# Mutating a nanobody against a RelE/ParE family toxin

The target was a type II toxin-antitoxin system RelE/ParE family toxin from Rhodospirillales.

Target sequence: MKLVIESAALKALRKLPKADADALREKLKAFAADPYSKHGWAKAFAPGIGRIRHGDWRAIYRIDGGVLTVFVLKIGNRREIYR

Starting nanobody, numbered sequentially along its chain: EVQLLESGGGEVQPGGSLRLSCAASGFTVRNSILSWYRQAPGKQREWVSHILFLDLTFYAESVKGRFTISRDNAKNTLYLQMSSLRAEDTAVYYCARHYDDDDQPTTVWGQGTLVTVKP

Predicted starting complex, target first:
Amino acid sequence: MKLVIESAALKALRKLPKADADALREKLKAFAADPYSKHGWAKAFAPGIGRIRHGDWRAIYRIDGGVLTVFVLKIGNRREIYR
Amino acid sequence: EVQLLESGGGEVQPGGSLRLSCAASGFTVRNSILSWYRQAPGKQREWVSHILFLDLTFYAESVKGRFTISRDNAKNTLYLQMSSLRAEDTAVYYCARHYDDDDQPTTVWGQGTLVTVKP
Repeated sequence: MKLVIESAALKALRKLPKADADALREKLKAFAADPYSKHGWAKAFAPGIGRIRHGDWRAIYRIDGGVLTVFVLKIGNRREIYR
Repeated sequence: EVQLLESGGGEVQPGGSLRLSCAASGFTVRNSILSWYRQAPGKQREWVSHILFLDLTFYAESVKGRFTISRDNAKNTLYLQMSSLRAEDTAVYYCARHYDDDDQPTTVWGQGTLVTVKP
């Protein structure tokens, strides 16, 4: 599956500590390579939309037409992200 | 307390239009993952549309080009504008909020509003 990171998500990744950014990129690559396997850090909210987690960080993704697109990176308590 | 309240349903002729509303309380629609679903009599609930933050929108193929999801952050309300309605669009329409509650994907549903497209 092709991985695309939108400009807002790229900007957010550059602001993270390097170790966190690298870990999140590796999870995104792993998910794109095998989105059907169980990943403890990936959960879907709706058909083709979900989040990939590393620590307190969340990457919101969409799958459409064999493309995994990352739209935004959010930080914070899980309740605060979605309130 | 997170709550969703749908309104705007009714009877309409084929080719007609309706706008459904979903008033939200207990959270802000601005930064939420929100959806519309529908359930026709005797069928499973099916996904219609969702909207992400930054107003990124997505639609089921059966409604693409006819339905528009939107939100009004000042009124804290989600909308579904339906056009070119067909008999197969007859269903109870539900709005939903999706969020991650302590690593558990959670969906909160509204009570539903009935849309009937008369032949």

Every structure and binding outcome here is a computed prediction, and none was measured in an experiment.

Round 1. The S32→G change seemed to do nothing for predicted binding. Neither serine nor glycine at this CDR1 position kept steady contact with the target. Elsewhere, binder I33 picked up target I60 and binder H98 picked up target I49, without evident benefit. The starting design remained the incumbent, the best so far.

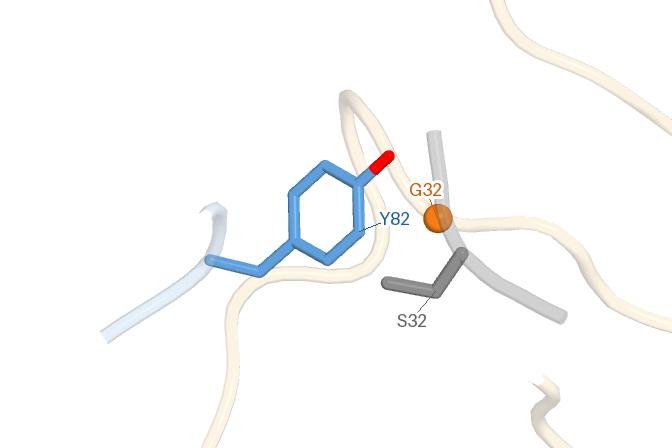
S32→G near target Y82, with the old side chain in gray, the new one in orange and target residues in blue. Only one of the repeated predictions is pictured each time, with dashes for its possible hydrogen bonds; some don't hold up in repeat predictions, and the text doesn't count them.

Round 2. Following L56→T, the binder was predicted to hold the target less tightly. The CDR2 leucine had rested against target F71, and the threonine variant could not be placed reliably. A shorter, more polar side chain was probably a poorer partner for that aromatic ring, and L56 stayed.

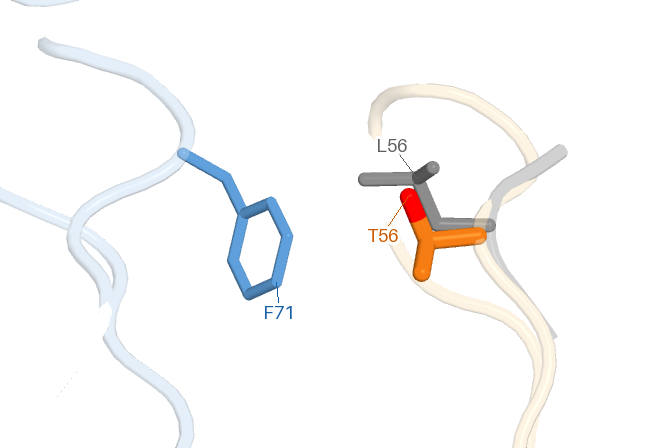
L56→T beside target F71, with the variant laid onto the earlier design's pose.

Round 3. With D103→Y included, the binder was expected to track the incumbent closely. The CDR3 aspartate had made salt bridges with target R51 and R53, plus a backbone hydrogen bond to target K43. Tyrosine found no lasting partner, and the binder shifted position. The contacts did not explain why those losses cost so little. The incumbent kept D103.

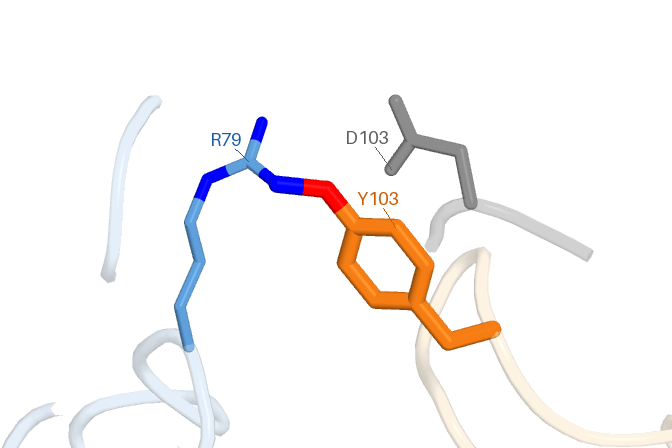
D103→Y near target R79, with the old binder laid onto the new pose.

Round 4. For this binder, I33→L + D100→E helped predicted binding. In CDR1, L33 kept the isoleucine's contact with target F45 and added target I49. In CDR3, E100 still lay against F45 but now formed salt bridges with both target R51 and R58, where aspartate had reached only R51. Glutamate's extra methylene plausibly supplied the reach, though neither mutation was tested alone. Binder Y37 also gained a hydrogen bond to the backbone of target P47, while binder L56 left target F71. The double mutant became the incumbent.

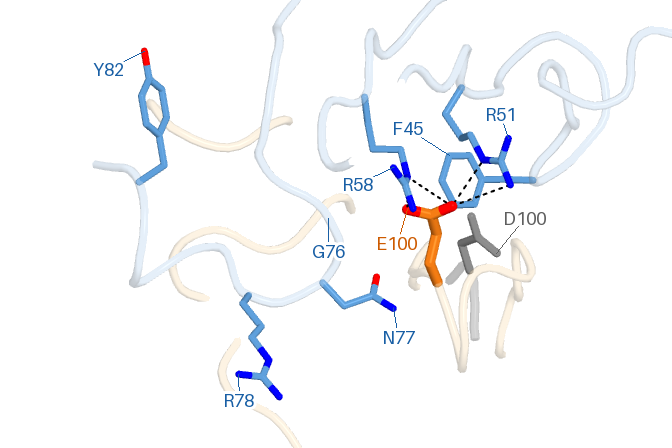
D100→E among target F45, R51, R58 and nearby residues.

Round 5. Next came N31→V, which tended to leave modelled binding alone. The CDR1 asparagine had only grazed target R83, and valine made no consistent contact. A hydrophobic side chain apparently had nothing to bury against here, and the mutation was dropped.

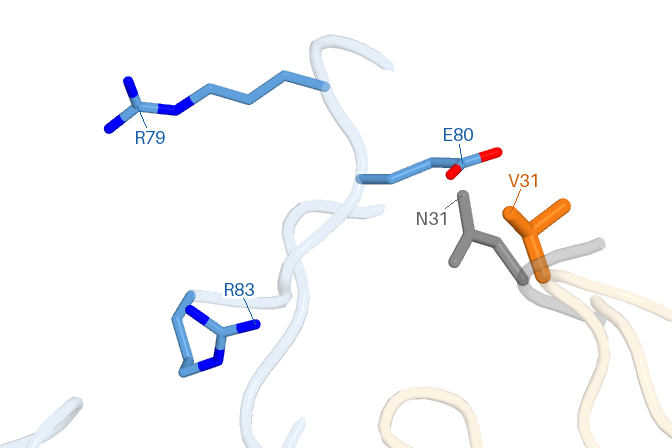
N31→V near target R79, E80 and R83.

Round 6. In the model, E100→K appeared to leave the binder worse at binding the target. Glutamate had touched target F45 and paired with target R51 and R58, whereas the lysine variant found no convincing binding position. Putting a positive charge beside two arginines probably turned attraction into repulsion. E100 stayed.

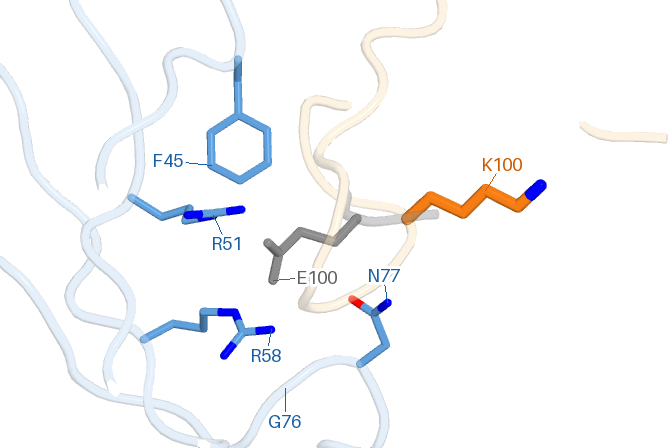
E100→K beside target F45, R51 and R58, with the variant laid onto the earlier design's pose.

Round 7. The D101→N change seemed to make no difference to predicted binding. Unlike its neighbour E100, this CDR3 residue had no regular target partner, whether charged or neutral. Binder D103 lost its salt bridge with target R51 at no apparent cost. The incumbent was unchanged.

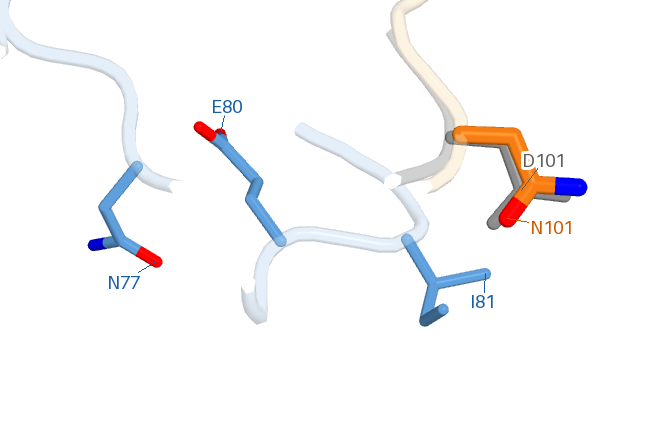
D101→N near target N77, E80 and I81.

Round 8. Following L52→I + E100→D, the binder was predicted to bind less tightly. In CDR2, I52 kept the leucine's contact with target F71 and added target V72. D100 preserved the salt bridges with target R51 and R58, but lay against target Y82 instead of F45 and the arginines. Binder Y37 also lost its hydrogen bond to target P47. Charge alone may not have been enough at position 100, although either mutation could have caused the decline. Both were discarded.

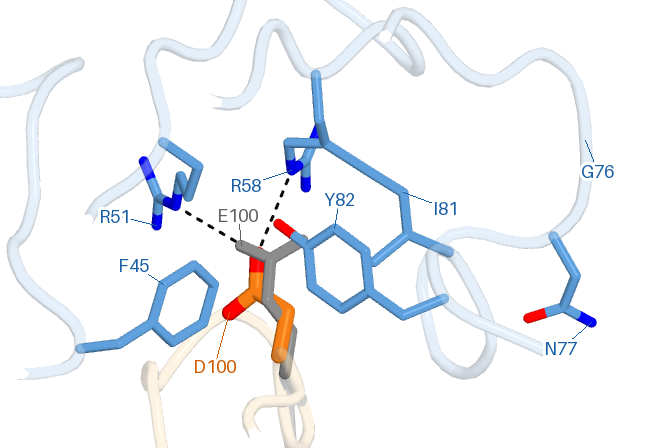
E100→D among target F45, R51, R58 and Y82.

Round 9. With P105→Q in place, the binder was expected to fall far short of the incumbent. The proline had nestled against target K43, F45 and R51, and without it the model could not settle on a complex. Its rigid ring probably both fitted that patch and held CDR3 in shape, jobs for which a flexible, polar glutamine is poorly suited. P105 was retained.

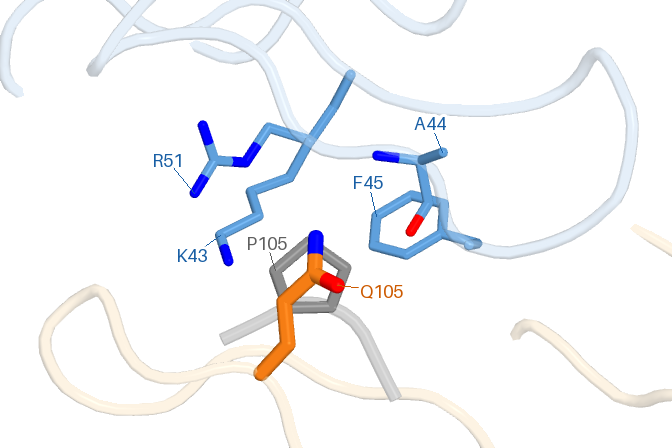
P105→Q beside target K43, A44, F45 and R51.

Round 10. For this binder, E100→F hindered predicted binding. Phenylalanine might in principle have sat against target F45, but it could not replace the glutamate's salt bridges with target R51 and R58, and the variant's placement was uncertain. Together with the lysine result, this suggested that the site preferred a negative charge. E100 stayed again.

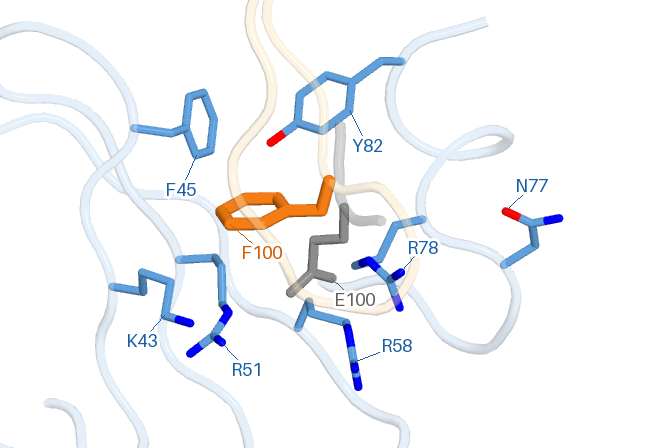
E100→F among target K43, F45, R51 and R58.

Round 11. Next came H50→W + D103→E, which tended to worsen modelled binding. In CDR2, H50 had touched target I49, while D103 had formed salt bridges with target R51, R53 and R58 and a backbone hydrogen bond to R51. The variant gave no dependable structure of the complex. Tryptophan may have been too bulky, or the longer acid may have misplaced its charge, and the pair could not be separated. Neither was kept.

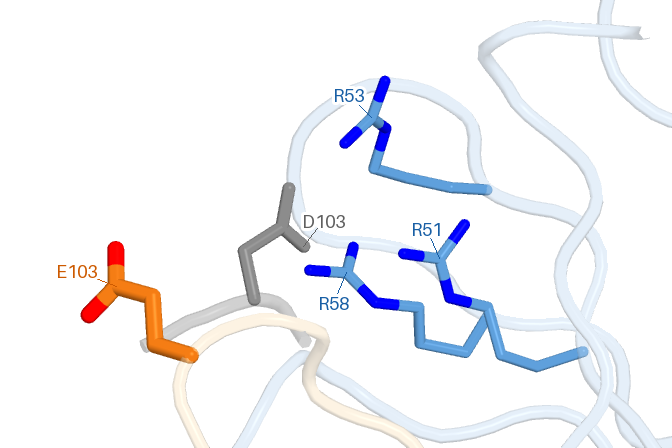
D103→E beside target R51, R53 and R58, with the variant laid onto the earlier design's pose.

Round 12. In the model, L52→D appeared to leave the binder better at binding the target. Aspartate touched target F71 just as leucine had and gained no salt bridge, so its own contacts did not explain the result. Around it, binder L33 moved from target I49 to F71, and framework residue Y37 settled against target P47 and I49. The benefit may have come from that rearrangement. D52 joined L33 and E100 in the new incumbent.

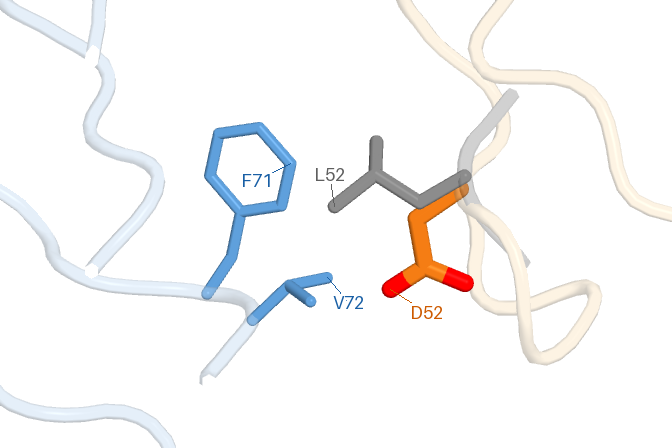
L52→D beside target F71 and V72.

Round 13. The F58→A change seemed to hurt predicted binding badly. The CDR2 phenylalanine had lain against target E6, R62 and F71, and alanine held on to none of them. The binder shifted, and its Y37 lost both its packing and its hydrogen bond at target P47. That wider disturbance may have mattered more than the missing ring itself. The mutation was rejected.

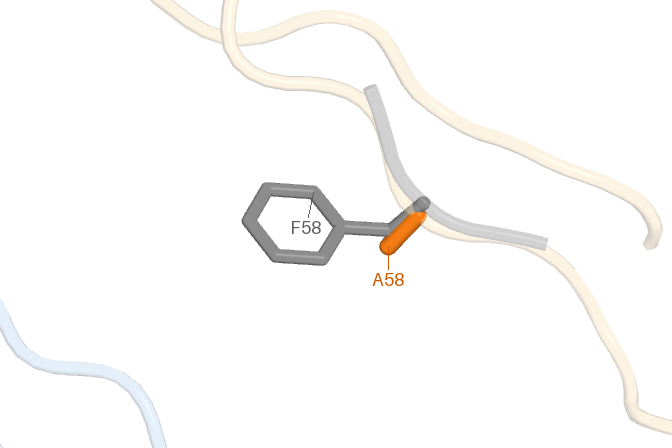
F58→A, with the old binder laid onto the new pose and no target residue close enough to be drawn.

Round 14. Following D102→R, the binder was predicted to bind far less tightly. The CDR3 aspartate had no stable target contact in the incumbent, and arginine merely brushed target R78. Binder Y37 and W47 came away from target I49, and W47 also left target R62. A positive charge in this acidic loop was plausibly unwelcome near so many target arginines, even without a salt bridge to break. D102 stayed.

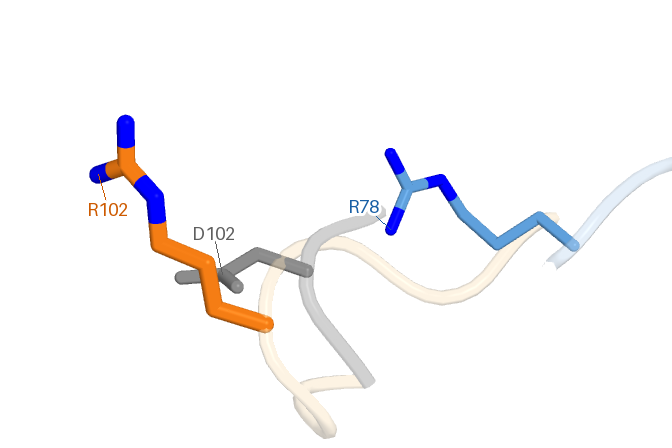
D102→R near target R78.

Round 15. With L33→F included, the binder was expected to underperform the incumbent. Leucine had touched only target F71, whereas phenylalanine reached target F45, I49 and I60 as well. However, binder E100 lost its salt bridge with target R51 and its packing against R58, and binder W47 lost target I49. The larger ring seemed to gain its contacts at the expense of more useful ones, and L33 was kept.

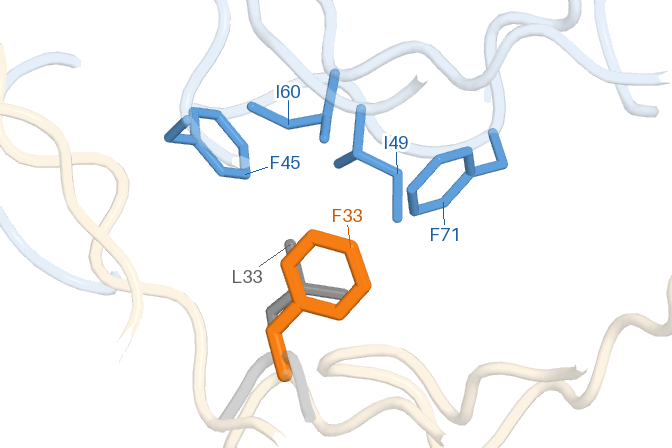
L33→F among target F45, I49, I60 and F71.

Round 16. For this binder, D52→W was neutral for predicted binding. Tryptophan kept the contact with target F71 and added target I60. Meanwhile binder L33 moved back from target F71 to I49, and binder Y37 lost its packing against target P47 and I49. The extra hydrophobic contact may have offset the loss of the arrangement gained in round 12. The incumbent kept D52.

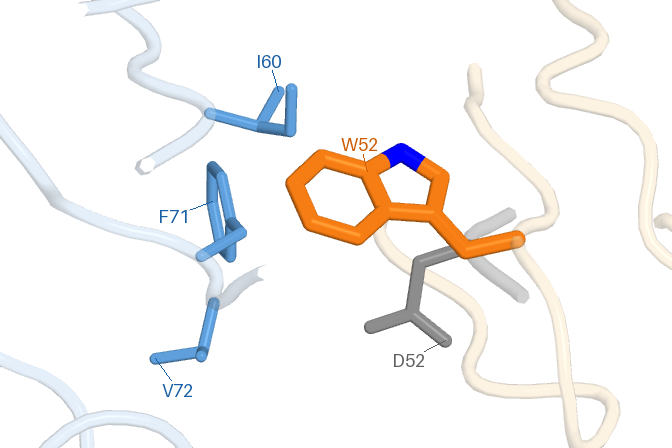
D52→W beside target I60, F71 and V72.

Round 17. Next came T107→E, which tended to worsen modelled binding sharply. The CDR3 threonine had made a hydrogen bond to the backbone of target F45, and the glutamate variant could not be positioned with confidence. Such a bond needs close geometry, which a short hydroxyl side chain probably supplied better than a long, charged one. T107 stayed.

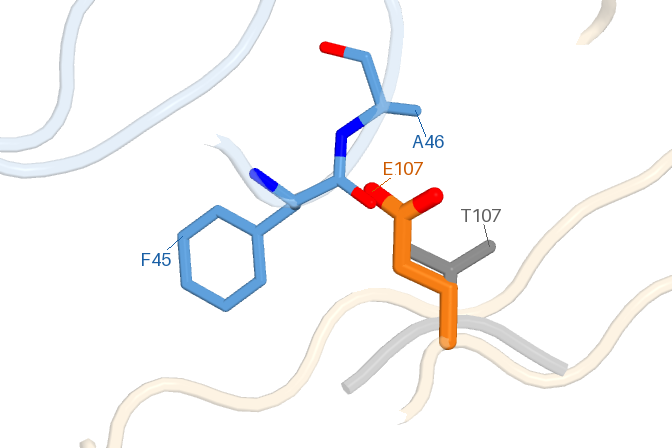
T107→E beside target F45 and A46, with the variant laid onto the earlier design's pose.

Round 18. In the model, F58→G appeared to leave the binder far better at binding the target. Glycine gave up the ring's packing against target E6, R62 and F71 and only skimmed R62, but binder H50 gained a hydrogen bond to that arginine. Extra room alone could not explain this, since alanine had also removed the ring and fared much worse. Glycine's backbone freedom, or its lack of even a methyl group, may have allowed a fit that alanine could not. This variant became the incumbent.

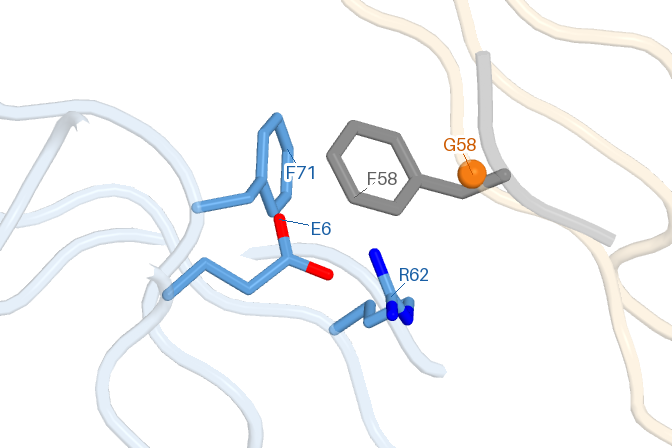
F58→G near target E6, R62 and F71.

Round 19. The Y99→F + T107→E change seemed to hurt predicted binding severely. Binder residue 99 made only glancing contact with target F45 in either form. E107 lay against F45 but lacked the threonine's hydrogen bond to its backbone. Binder E100 also ceded its salt bridges with target R51 and R58 to binder D102, and binder D103 lost its backbone hydrogen bond to R51. T107→E was the likelier cause, given its effect alone in round 17. Neither mutation was kept.

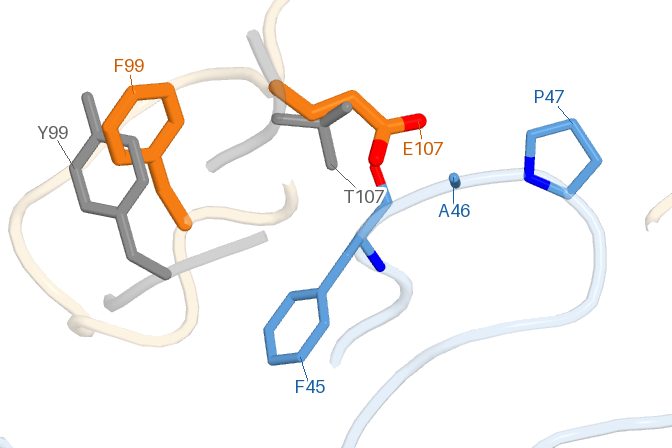
Y99→F + T107→E near target F45, A46 and P47.

The best design was the one from round 18, carrying I33→L + L52→D + F58→G + D100→E. It was predicted to bind far better than the starting nanobody, with a confidently modelled interface.

Final sequence: EVQLLESGGGEVQPGGSLRLSCAASGFTVRNSLLSWYRQAPGKQREWVSHIDFLDLTGYAESVKGRFTISRDNAKNTLYLQMSSLRAEDTAVYYCARHYEDDDQPTTVWGQGTLVTVKP

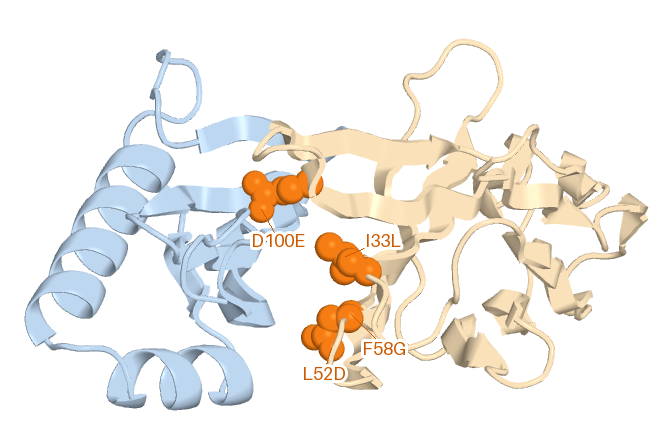
The whole final complex, with the target in pale blue, the binder in pale orange and side chains that differ from the start as orange spheres.

Against this target, the predictions favored an acidic CDR3 facing target R51 and R58. Glutamate suited binder position 100, where it paired with both arginines while touching target F45. Binder D103 added a salt bridge and a backbone hydrogen bond, although it had been replaceable in the starting design. Further along the loop, the predictions favored proline at 105, against target K43, F45 and R51, and threonine at 107, bonded to the backbone of F45.

On the target's hydrophobic surface around F45, I49 and F71, fit appeared to matter more than bulk. Binder L33, H50 and H98 covered this patch with help from framework residues Y37 and W47, while binder F53 met target V72 and K74. The predictions favored leucine over phenylalanine at binder position 33, accepted aspartate or tryptophan at 52, and strongly preferred glycine at 58, with H50 bonding to target R62.

The binder changes to avoid, by these predictions, were a positive charge at 100 or 102, phenylalanine at 33 or 100, glutamine at 105, glutamate at 107, alanine at 58 and, at least in the starting design, threonine at 56. The mutations tried at 31, 32 and 101, which had little or no contact with the target, made no clear difference.